User: The surface this antibody covers is a mostly helical patch, with adjoining loops, on a glutaredoxin family protein from Actinomycetota.

Target: MDVVDDVVDTREPEIVMYGADWCGDCLRAKSFLNERDIAFAYVDLVAHPEFMAAVMDRNQGARRIPVIVFPDGSHLTEPSNIDLAAKLDEMADAPGSP

Starting heavy and light variable domains: VH: EVQLQQSGADLVKPGASVKLSCTASGFTFTRYAMHWVKQRPEQGLEWIGRINPSNGNTKYDPKFQGKATITTDTSSNTAYLQLSSLTSEDTAVYYCASHKRPRNRGFPYWGQGTSVTVSS VL: DIQMTQSPASLSASVGETVTITCRASGNIGKELAWYQQKQGKSPQLLVYSASKLADGVPSRFSGSGSGTQYSLKINSLQPEDFGSYYCQHTLTLPYTFGGGTKLEIK

Co-folded model of the target and the binder:
Amino acid sequence: MDVVDDVVDTREPEIVMYGADWCGDCLRAKSFLNERDIAFAYVDLVAHPEFMAAVMDRNQGARRIPVIVFPDGSHLTEPSNIDLAAKLDEMADAPGSP
Amino acid sequence: EVQLQQSGADLVKPGASVKLSCTASGFTFTRYAMHWVKQRPEQGLEWIGRINPSNGNTKYDPKFQGKATITTDTSSNTAYLQLSSLTSEDTAVYYCASHKRPRNRGFPYWGQGTSVTVSS
Amino acid sequence: DIQMTQSPASLSASVGETVTITCRASGNIGKELAWYQQKQGKSPQLLVYSASKLADGVPSRFSGSGSGTQYSLKINSLQPEDFGSYYCQHTLTLPYTFGGGTKLEIK
Repeated sequence: MDVVDDVVDTREPEIVMYGADWCGDCLRAKSFLNERDIAFAYVDLVAHPEFMAAVMDRNQGARRIPVIVFPDGSHLTEPSNIDLAAKLDEMADAPGSP
Repeated sequence: EVQLQQSGADLVKPGASVKLSCTASGFTFTRYAMHWVKQRPEQGLEWIGRINPSNGNTKYDPKFQGKATITTDTSSNTAYLQLSSLTSEDTAVYYCASHKRPRNRGFPYWGQGTSVTVSS
Repeated sequence: DIQMTQSPASLSASVGETVTITCRASGNIGKELAWYQQKQGKSPQLLVYSASKLADGVPSRFSGSGSGTQYSLKINSLQPEDFGSYYCQHTLTLPYTFGGGTKLEIK
């Protein structure tokens, strides 16, 4: 059980996706990120309904999924693949980008 | 500087297999995606597939499923394209190309191409 | 799968002229489009990414534009070294298909 006591998450800030497996837009967004081998933490709201508050906080109380939170603290709600590509390009154009 | 050096030309018989190589230098190999592109004589470019060297994950255009197999050897910074059951339709120049992960906004780095000729 | 339709297939122009090559996507790809130049016997070279951004070292006489499903590559003041083939490629979702190409011949 809790034998991973010093597994410090030293990973760079990561993308977090809140979603559910029954949600078609969630599956599409997962597929888009996986096609690019982009790492993200997936929060399954069916298994972890306590995190629905995090979704609603970002959506002015609405239960819209997926919600994808980026390392800069911003989020996208129900993004299209074009929205995702644009956001990833924006982050890549930060300092040090080719 | 990123450089992609491909293996030399191959003349092969129908039904055989061939394995092309693309050796990268000038970057951390596992931070880049490696793509393969086909160009038949006097024809356009066709995307074959790509591999993420950090985990070995591959993706292919459906029309190359079963024809092409992409692998890497991270100890030698080399990507491979294996083509099986060769026919005359496989006669082409094959390019490796690369971009920094995670995003594909186009391929800034290209190998010089490897000519494969399939003849009896 | 998104298909890319490129036109014209071939084009002849004189040095100093301005030419435009177009590419149409079968579905909305936003800004996810790249342009390549390929000279006879050489590898393709990236000219434009994200529809309008010039790759490093590309002369400013090249420019890309467009969004949605319609894209253009413009070459101002055509130079002799600009002859060759040009390809668009979308980069939104797999497979990353190329346009059929445009062969540019300098008169």

What lies on that surface?

Advisor: One side presents Phe32, Glu35, Arg36 and Asp37; the other runs from Asn81 and Ile82 to Asp89, Ala92 and Asp93. Target residues carry no prefix, while H: and L: mark the antibody's heavy and light chains, each numbered sequentially. All structures and effects here come from comparing computed predictions, and none is measured.

User: Taking the start as the running best, a variant with L:Glu32→Arg and L:Leu92→Arg is predicted to bind about equally. True or false?

Advisor: False; predicted binding is far worse. L:Glu32 in CDR-L1 rests on Ala85 near the like-charged Asp89, while L:Leu92 in CDR-L3 lies against Asn81 and Ile82. The variant has no reliable pose. Arginine could suit Asp89 yet fit poorly beside Ile82, but the two effects cannot be separated.

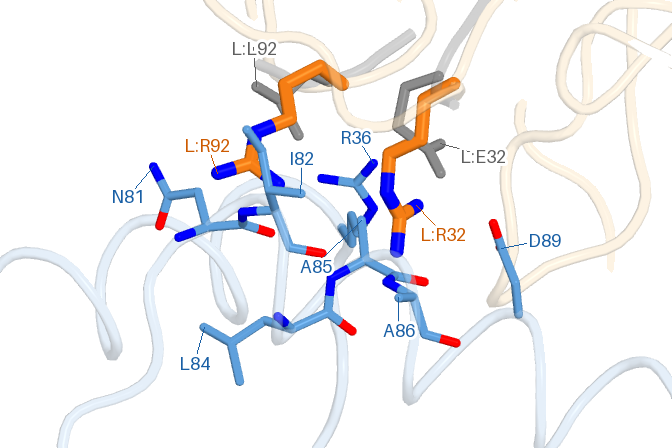
L:Glu32→Arg and L:Leu92→Arg overlaid on the earlier pose near Arg36, Ile82 and Asp89, with old side chains gray, new ones orange and target residues blue. Each close-up shows one of several predicted models, with close polar atoms joined by dashes; only those that persist from model to model count as bonds in the text.

User: In what direction, if any, would H:Arg103→Trp move predicted binding?

Advisor: Sharply upward. At this CDR-H3 position, arginine contacts only Ala92, whereas tryptophan covers Leu88, Met91 and Ala92. A broad aromatic ring probably suits that nonpolar patch better than a charged group. This variant becomes the running best.

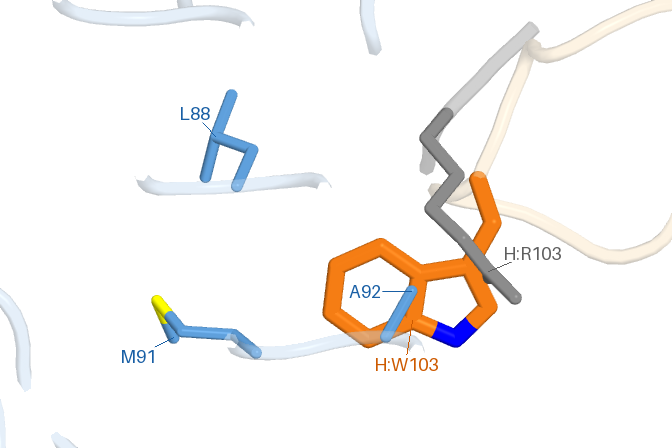
H:Arg103→Trp beside Leu88, Met91 and Ala92, with the earlier binder overlaid on the variant's pose.

User: Does L:Ile29→Glu improve predicted binding?

Advisor: No, it is a regression. Both side chains only graze Ile82, and H:Arg105 even gains a salt bridge to Asp89. The contacts don't explain the loss; perhaps isoleucine supports CDR-L1 from within.

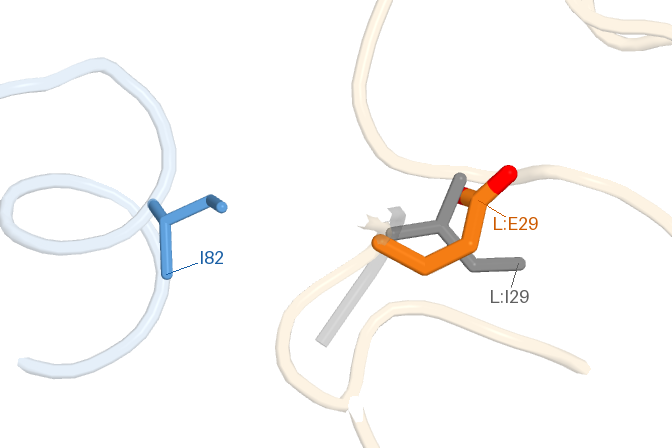
L:Ile29→Glu near Ile82.

User: Describe the change in predicted affinity from L:Gly30→Val.

Advisor: It falls steeply. This CDR-L1 glycine just brushes Ile82, and with valine the antibody cannot be placed confidently. The loop may need glycine's small size or backbone freedom.

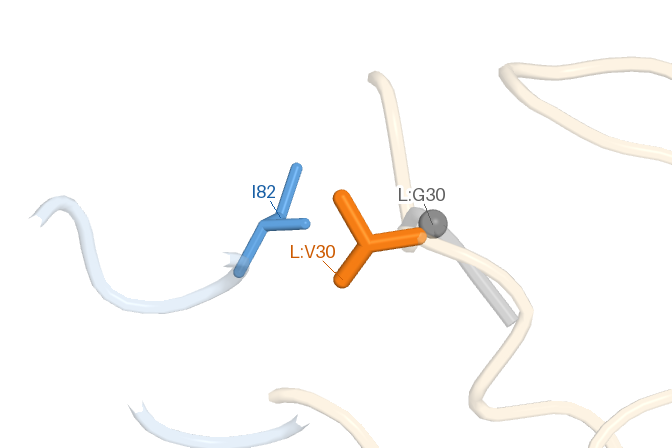
L:Gly30→Val overlaid on the earlier pose near Ile82.

User: The L:Thr93→Arg variant and the running best should bind about equally. True or false?

Advisor: False; the variant is predicted to bind far worse. L:Thr93 in CDR-L3 sits against Phe32, and arginine leaves the pose uncertain. A long, charged side chain may not fit where compact threonine meets the ring.

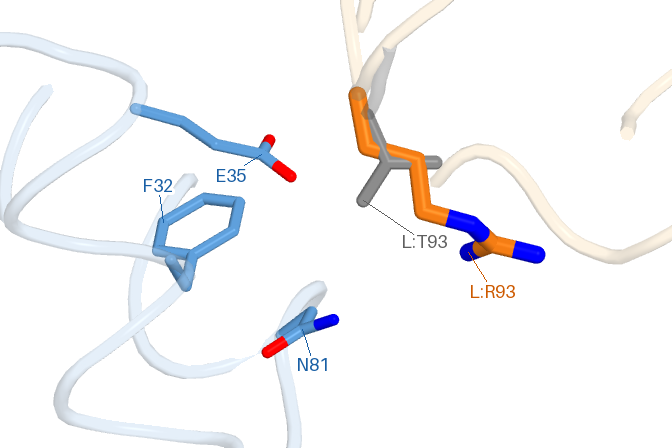
L:Thr93→Arg overlaid on the earlier pose near Phe32, Glu35 and Asn81.

User: Which way would L:Asn28→Ile with L:Ile29→Leu move predicted binding?

Advisor: Far downward. L:Ile28 leans on Ile82 as asparagine does, and L:Leu29 still barely reaches it. Those similar contacts leave the drop unexplained, though added hydrophobicity in CDR-L1 evidently brings no benefit in this pair.

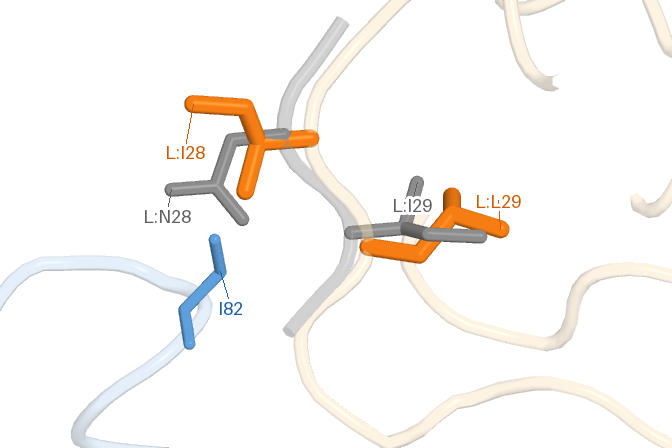
L:Asn28→Ile and L:Ile29→Leu near Ile82.

User: Is H:Gly26→Asp with L:Ser50→Ile a predicted improvement?

Advisor: No, a large regression. H:26 in CDR-H1 has no stable target contact either way. In CDR-L2, serine skims Asp89, while isoleucine presses against it, possibly shielding that charge from water. The pose shifts, separating H:Pro102 from Ile38 and H:Trp103 from Met91.

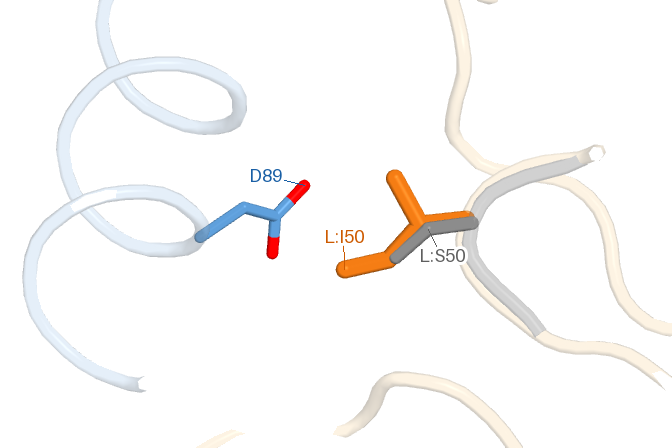
L:Ser50→Ile beside Asp89.

User: How does predicted affinity respond to L:Leu92→Gly?

Advisor: It drops heavily. In the running best, this leucine nestles among Phe32, Asn81 and Ile82. Glycine removes the side chain, and no dependable pose emerges, suggesting that this packing anchors CDR-L3.

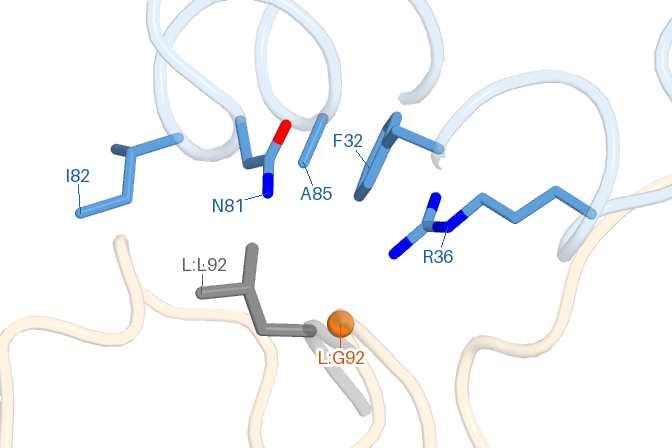
L:Leu92→Gly overlaid on the earlier pose near Phe32, Asn81 and Ile82.

User: H:Pro102→Leu with L:Glu32→Ser leaves predicted binding about equal. True or false?

Advisor: False; the variant is predicted to bind better. The pose shifts: proline contacted Ile38, but H:Leu102 lies on Leu88, Met91 and Ala92, taking the first two from H:Trp103. L:Ser32 only grazes Ala85, giving up glutamate's salt bridge to Arg36 but also its closeness to Asp89. H:Arg105 now pairs with Asp89, and H:Asn104 meets Arg36. Either nonpolar packing or reduced repulsion could help. Both replacements enter the running best.

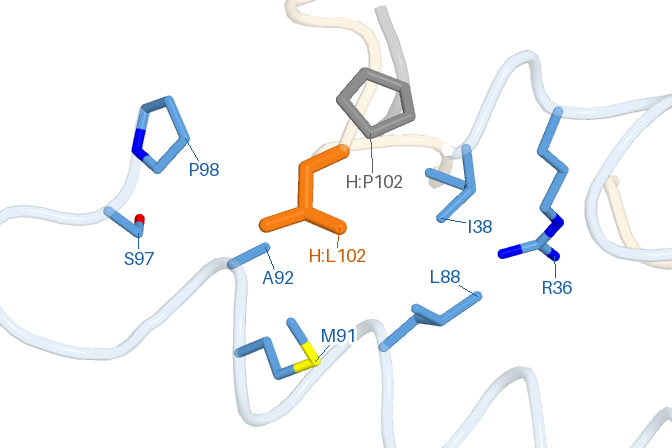
H:Pro102→Leu with Ile38, Leu88, Met91 and Ala92.

User: Where would L:Leu92→Glu with L:Tyr96→Leu take predicted binding?

Advisor: Steeply downward. Leucine's contacts with Phe32, Asn81 and Ile82, and tyrosine's faint one with Arg36, give way to an uncertain pose. A charge in that largely nonpolar spot is plausibly costly, though either CDR-L3 replacement could be responsible.

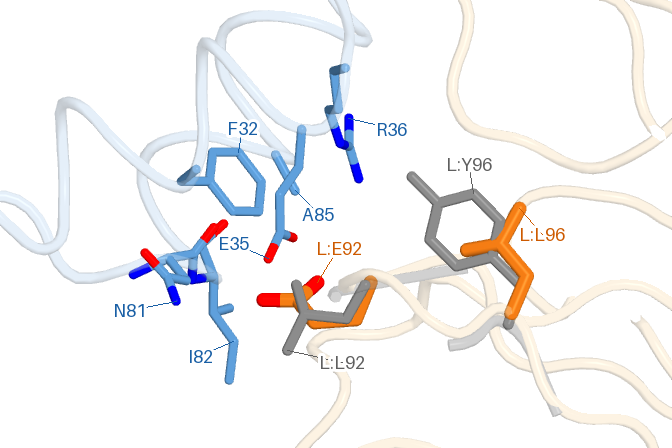
L:Leu92→Glu and L:Tyr96→Leu overlaid on the earlier pose near Phe32, Arg36 and Ile82.

User: Does H:Arg50→Gly with H:Leu102→Val improve predicted binding?

Advisor: No, it is far worse. Glycine forfeits the CDR-H2 arginine's hydrogen bond to the Glu35 backbone and its salt bridge to Asp37. The shorter valine leaves Leu88, Met91 and Ala92, merely brushing Ile38 and Pro98. Both losses may matter.

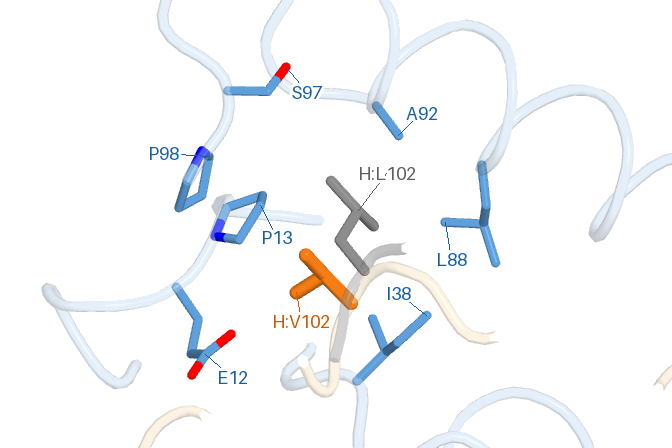
H:Leu102→Val with Ile38, Leu88, Ala92 and Pro98.

User: Describe the predicted affinity after H:Ser54→Arg and H:Lys100→Leu.

Advisor: It falls greatly. Neither serine nor arginine at H:54 in CDR-H2 holds a target contact, and H:Leu100 loses lysine's contact with Pro98. H:Leu102 leaves its patch while H:Trp103 gains Ile38, Leu88 and Met91, so a rearranged CDR-H3 may contribute.

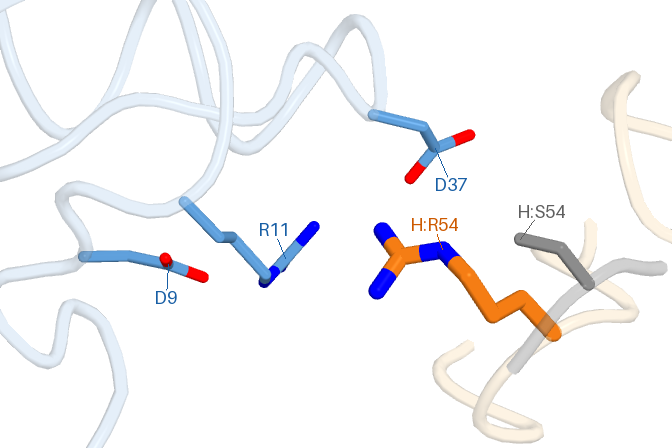
H:Ser54→Arg with Asp9, Arg11 and Asp37.

User: A variant with H:Ser54→Asp and H:Arg101→Lys is expected to match the running best. True or false?

Advisor: False; predicted binding is better. H:Lys101 in CDR-H3 keeps arginine's packing against Asp37 and adds a salt bridge, while H:Arg50 loses its own bridge there. H:Asp54, unlike serine, approaches Asp37, an unpromising pairing of like charges. Lysine is the likelier contributor, but neither is tested alone. Both join the running best.

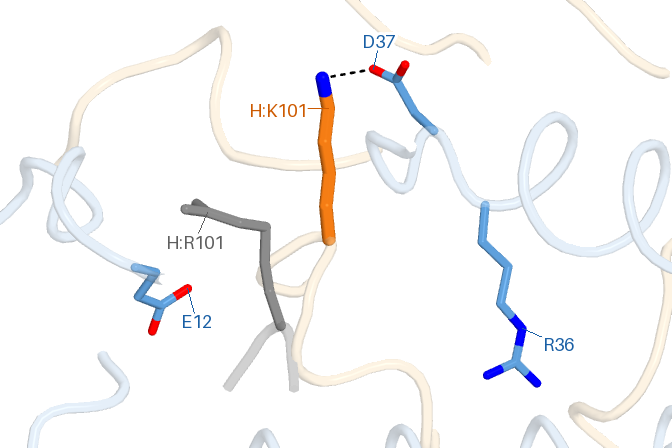
H:Arg101→Lys with Glu12, Arg36 and Asp37.

User: In what direction, if any, would H:Gly26→Val move predicted binding?

Advisor: It stays about where it is. Neither residue makes a lasting target contact, which probably explains the tolerance. The running best keeps glycine.

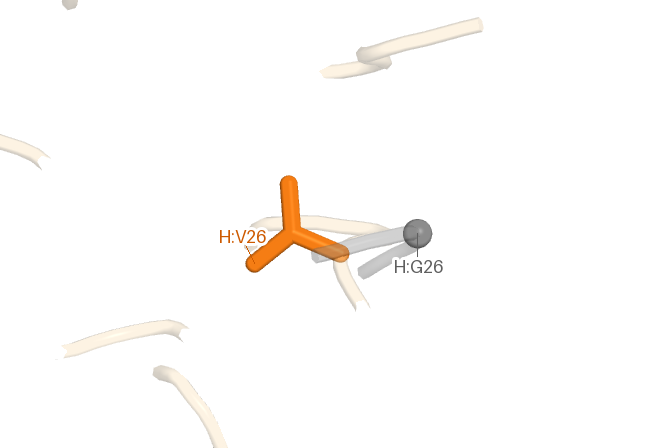
H:Gly26→Val, with no target residue close enough to draw.

User: Is L:Gly30→Ala with L:Tyr96→His an improvement in predicted binding?

Advisor: No, a severe regression. The original residues lightly touch Ile82 and Arg36, respectively, and the variant has no trustworthy pose. Even a methyl group may be too much at L:30, although histidine could also be responsible.

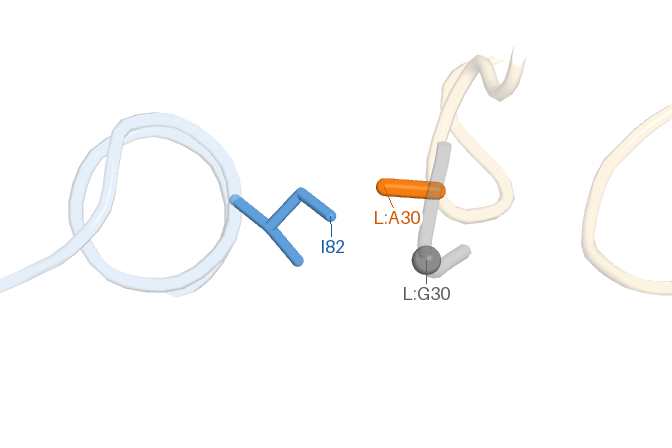
L:Gly30→Ala overlaid on the earlier pose near Ile82.

User: What happens to predicted affinity with H:Gly26→Asp and L:Leu92→Tyr?

Advisor: It falls. H:26 remains out of contact. Tyrosine retains leucine's packing on Phe32, Asn81 and Ile82 and the backbone hydrogen bond to Arg36. Elsewhere, H:Arg105 gains Ala92, and L:Ser50 and L:Lys53 engage Asp89, so the contacts don't account for the decline.

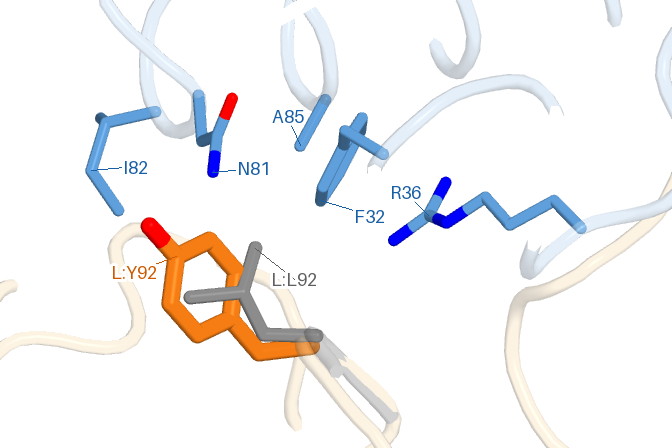
L:Leu92→Tyr with Phe32, Arg36, Asn81 and Ile82.

User: H:Gly26→Asp alone leaves predicted binding about equal. True or false?

Advisor: True, about equal. Aspartate, like glycine, stays clear of the target, and the running best is unchanged. This points to L:Tyr92, perhaps too bulky, as the previous variant's problem. It also casts suspicion on L:Ile50 in the earlier pairing.

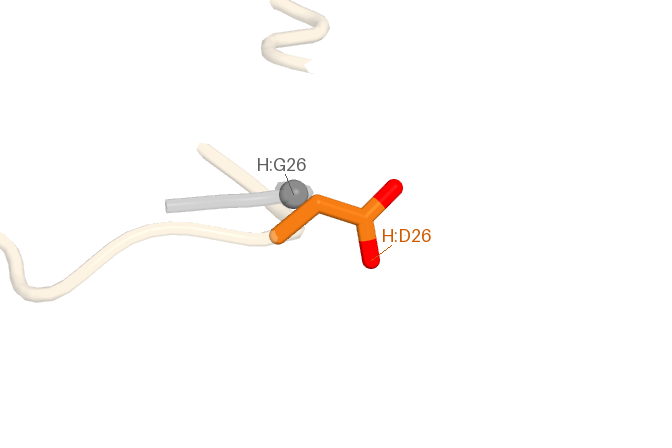
H:Gly26→Asp, with no target residue near enough to show.

User: Which way would L:Gly30→Leu with L:Leu94→Asp move predicted binding?

Advisor: Strongly downward. L:Gly30 skims Ile82, while L:Leu94 in CDR-L3 rests against Glu35 and hydrogen-bonds to it through its backbone. The variant's placement is unreliable. Leucine may crowd CDR-L1, aspartate may repel Glu35, or both.

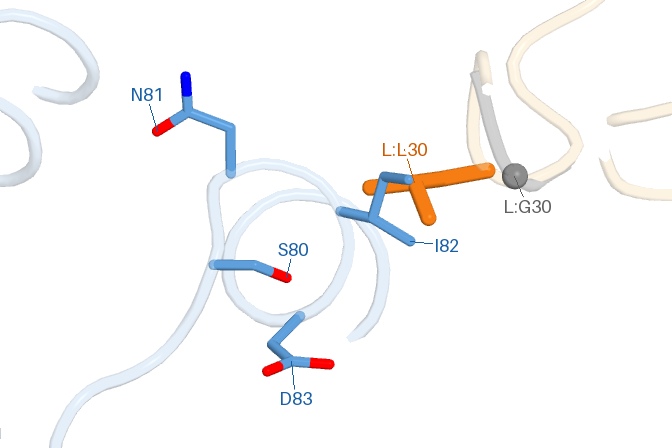
L:Gly30→Leu overlaid on the earlier pose near Asn81, Ile82 and Asp83.

User: Which design comes out best overall?

Advisor: The one carrying H:Ser54→Asp, H:Arg101→Lys, H:Pro102→Leu, H:Arg103→Trp and L:Glu32→Ser. It has a confidently modelled interface and is predicted to bind far better than the start.

Its sequence: VH: EVQLQQSGADLVKPGASVKLSCTASGFTFTRYAMHWVKQRPEQGLEWIGRINPDNGNTKYDPKFQGKATITTDTSSNTAYLQLSSLTSEDTAVYYCASHKKLWNRGFPYWGQGTSVTVSS VL: DIQMTQSPASLSASVGETVTITCRASGNIGKSLAWYQQKQGKSPQLLVYSASKLADGVPSRFSGSGSGTQYSLKINSLQPEDFGSYYCQHTLTLPYTFGGGTKLEIK

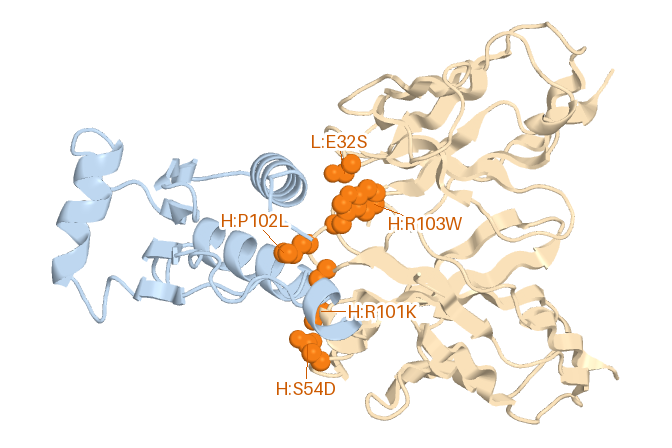
The whole final complex, with the target pale blue, the binder pale orange and side chains that differ from the start as orange spheres.

User: What does this target want from a binder?

Advisor: The predictions favor nonpolar bulk in CDR-H3, facing the patch around Ala92. Tryptophan at H:103 is the clearest gain. Leucine at H:102 arrives in an improved pair, though it is not among the final model's main contacts.

They also favor positive side chains at the aspartates: H:Lys101 at Asp37, H:Arg105 at Asp89 and Asp93, and L:Lys53 at Asp93. H:Arg50 holds the Glu35 backbone, and small, neutral serines at L:32 and L:50 appear to suit the area near Asp89.

CDR-L3 does best as it starts, with backbone hydrogen bonds to Glu35 and Arg36, leucine at L:92 among Phe32, Asn81 and Ile82, and compact threonine at L:93. The predictions argue against removing, enlarging or charging L:Leu92, putting arginine at L:93, or disturbing L:Asn28, L:Ile29 and L:Gly30, although several of those replacements appear only in pairs. H:26 tolerates valine or aspartate but gains nothing from either.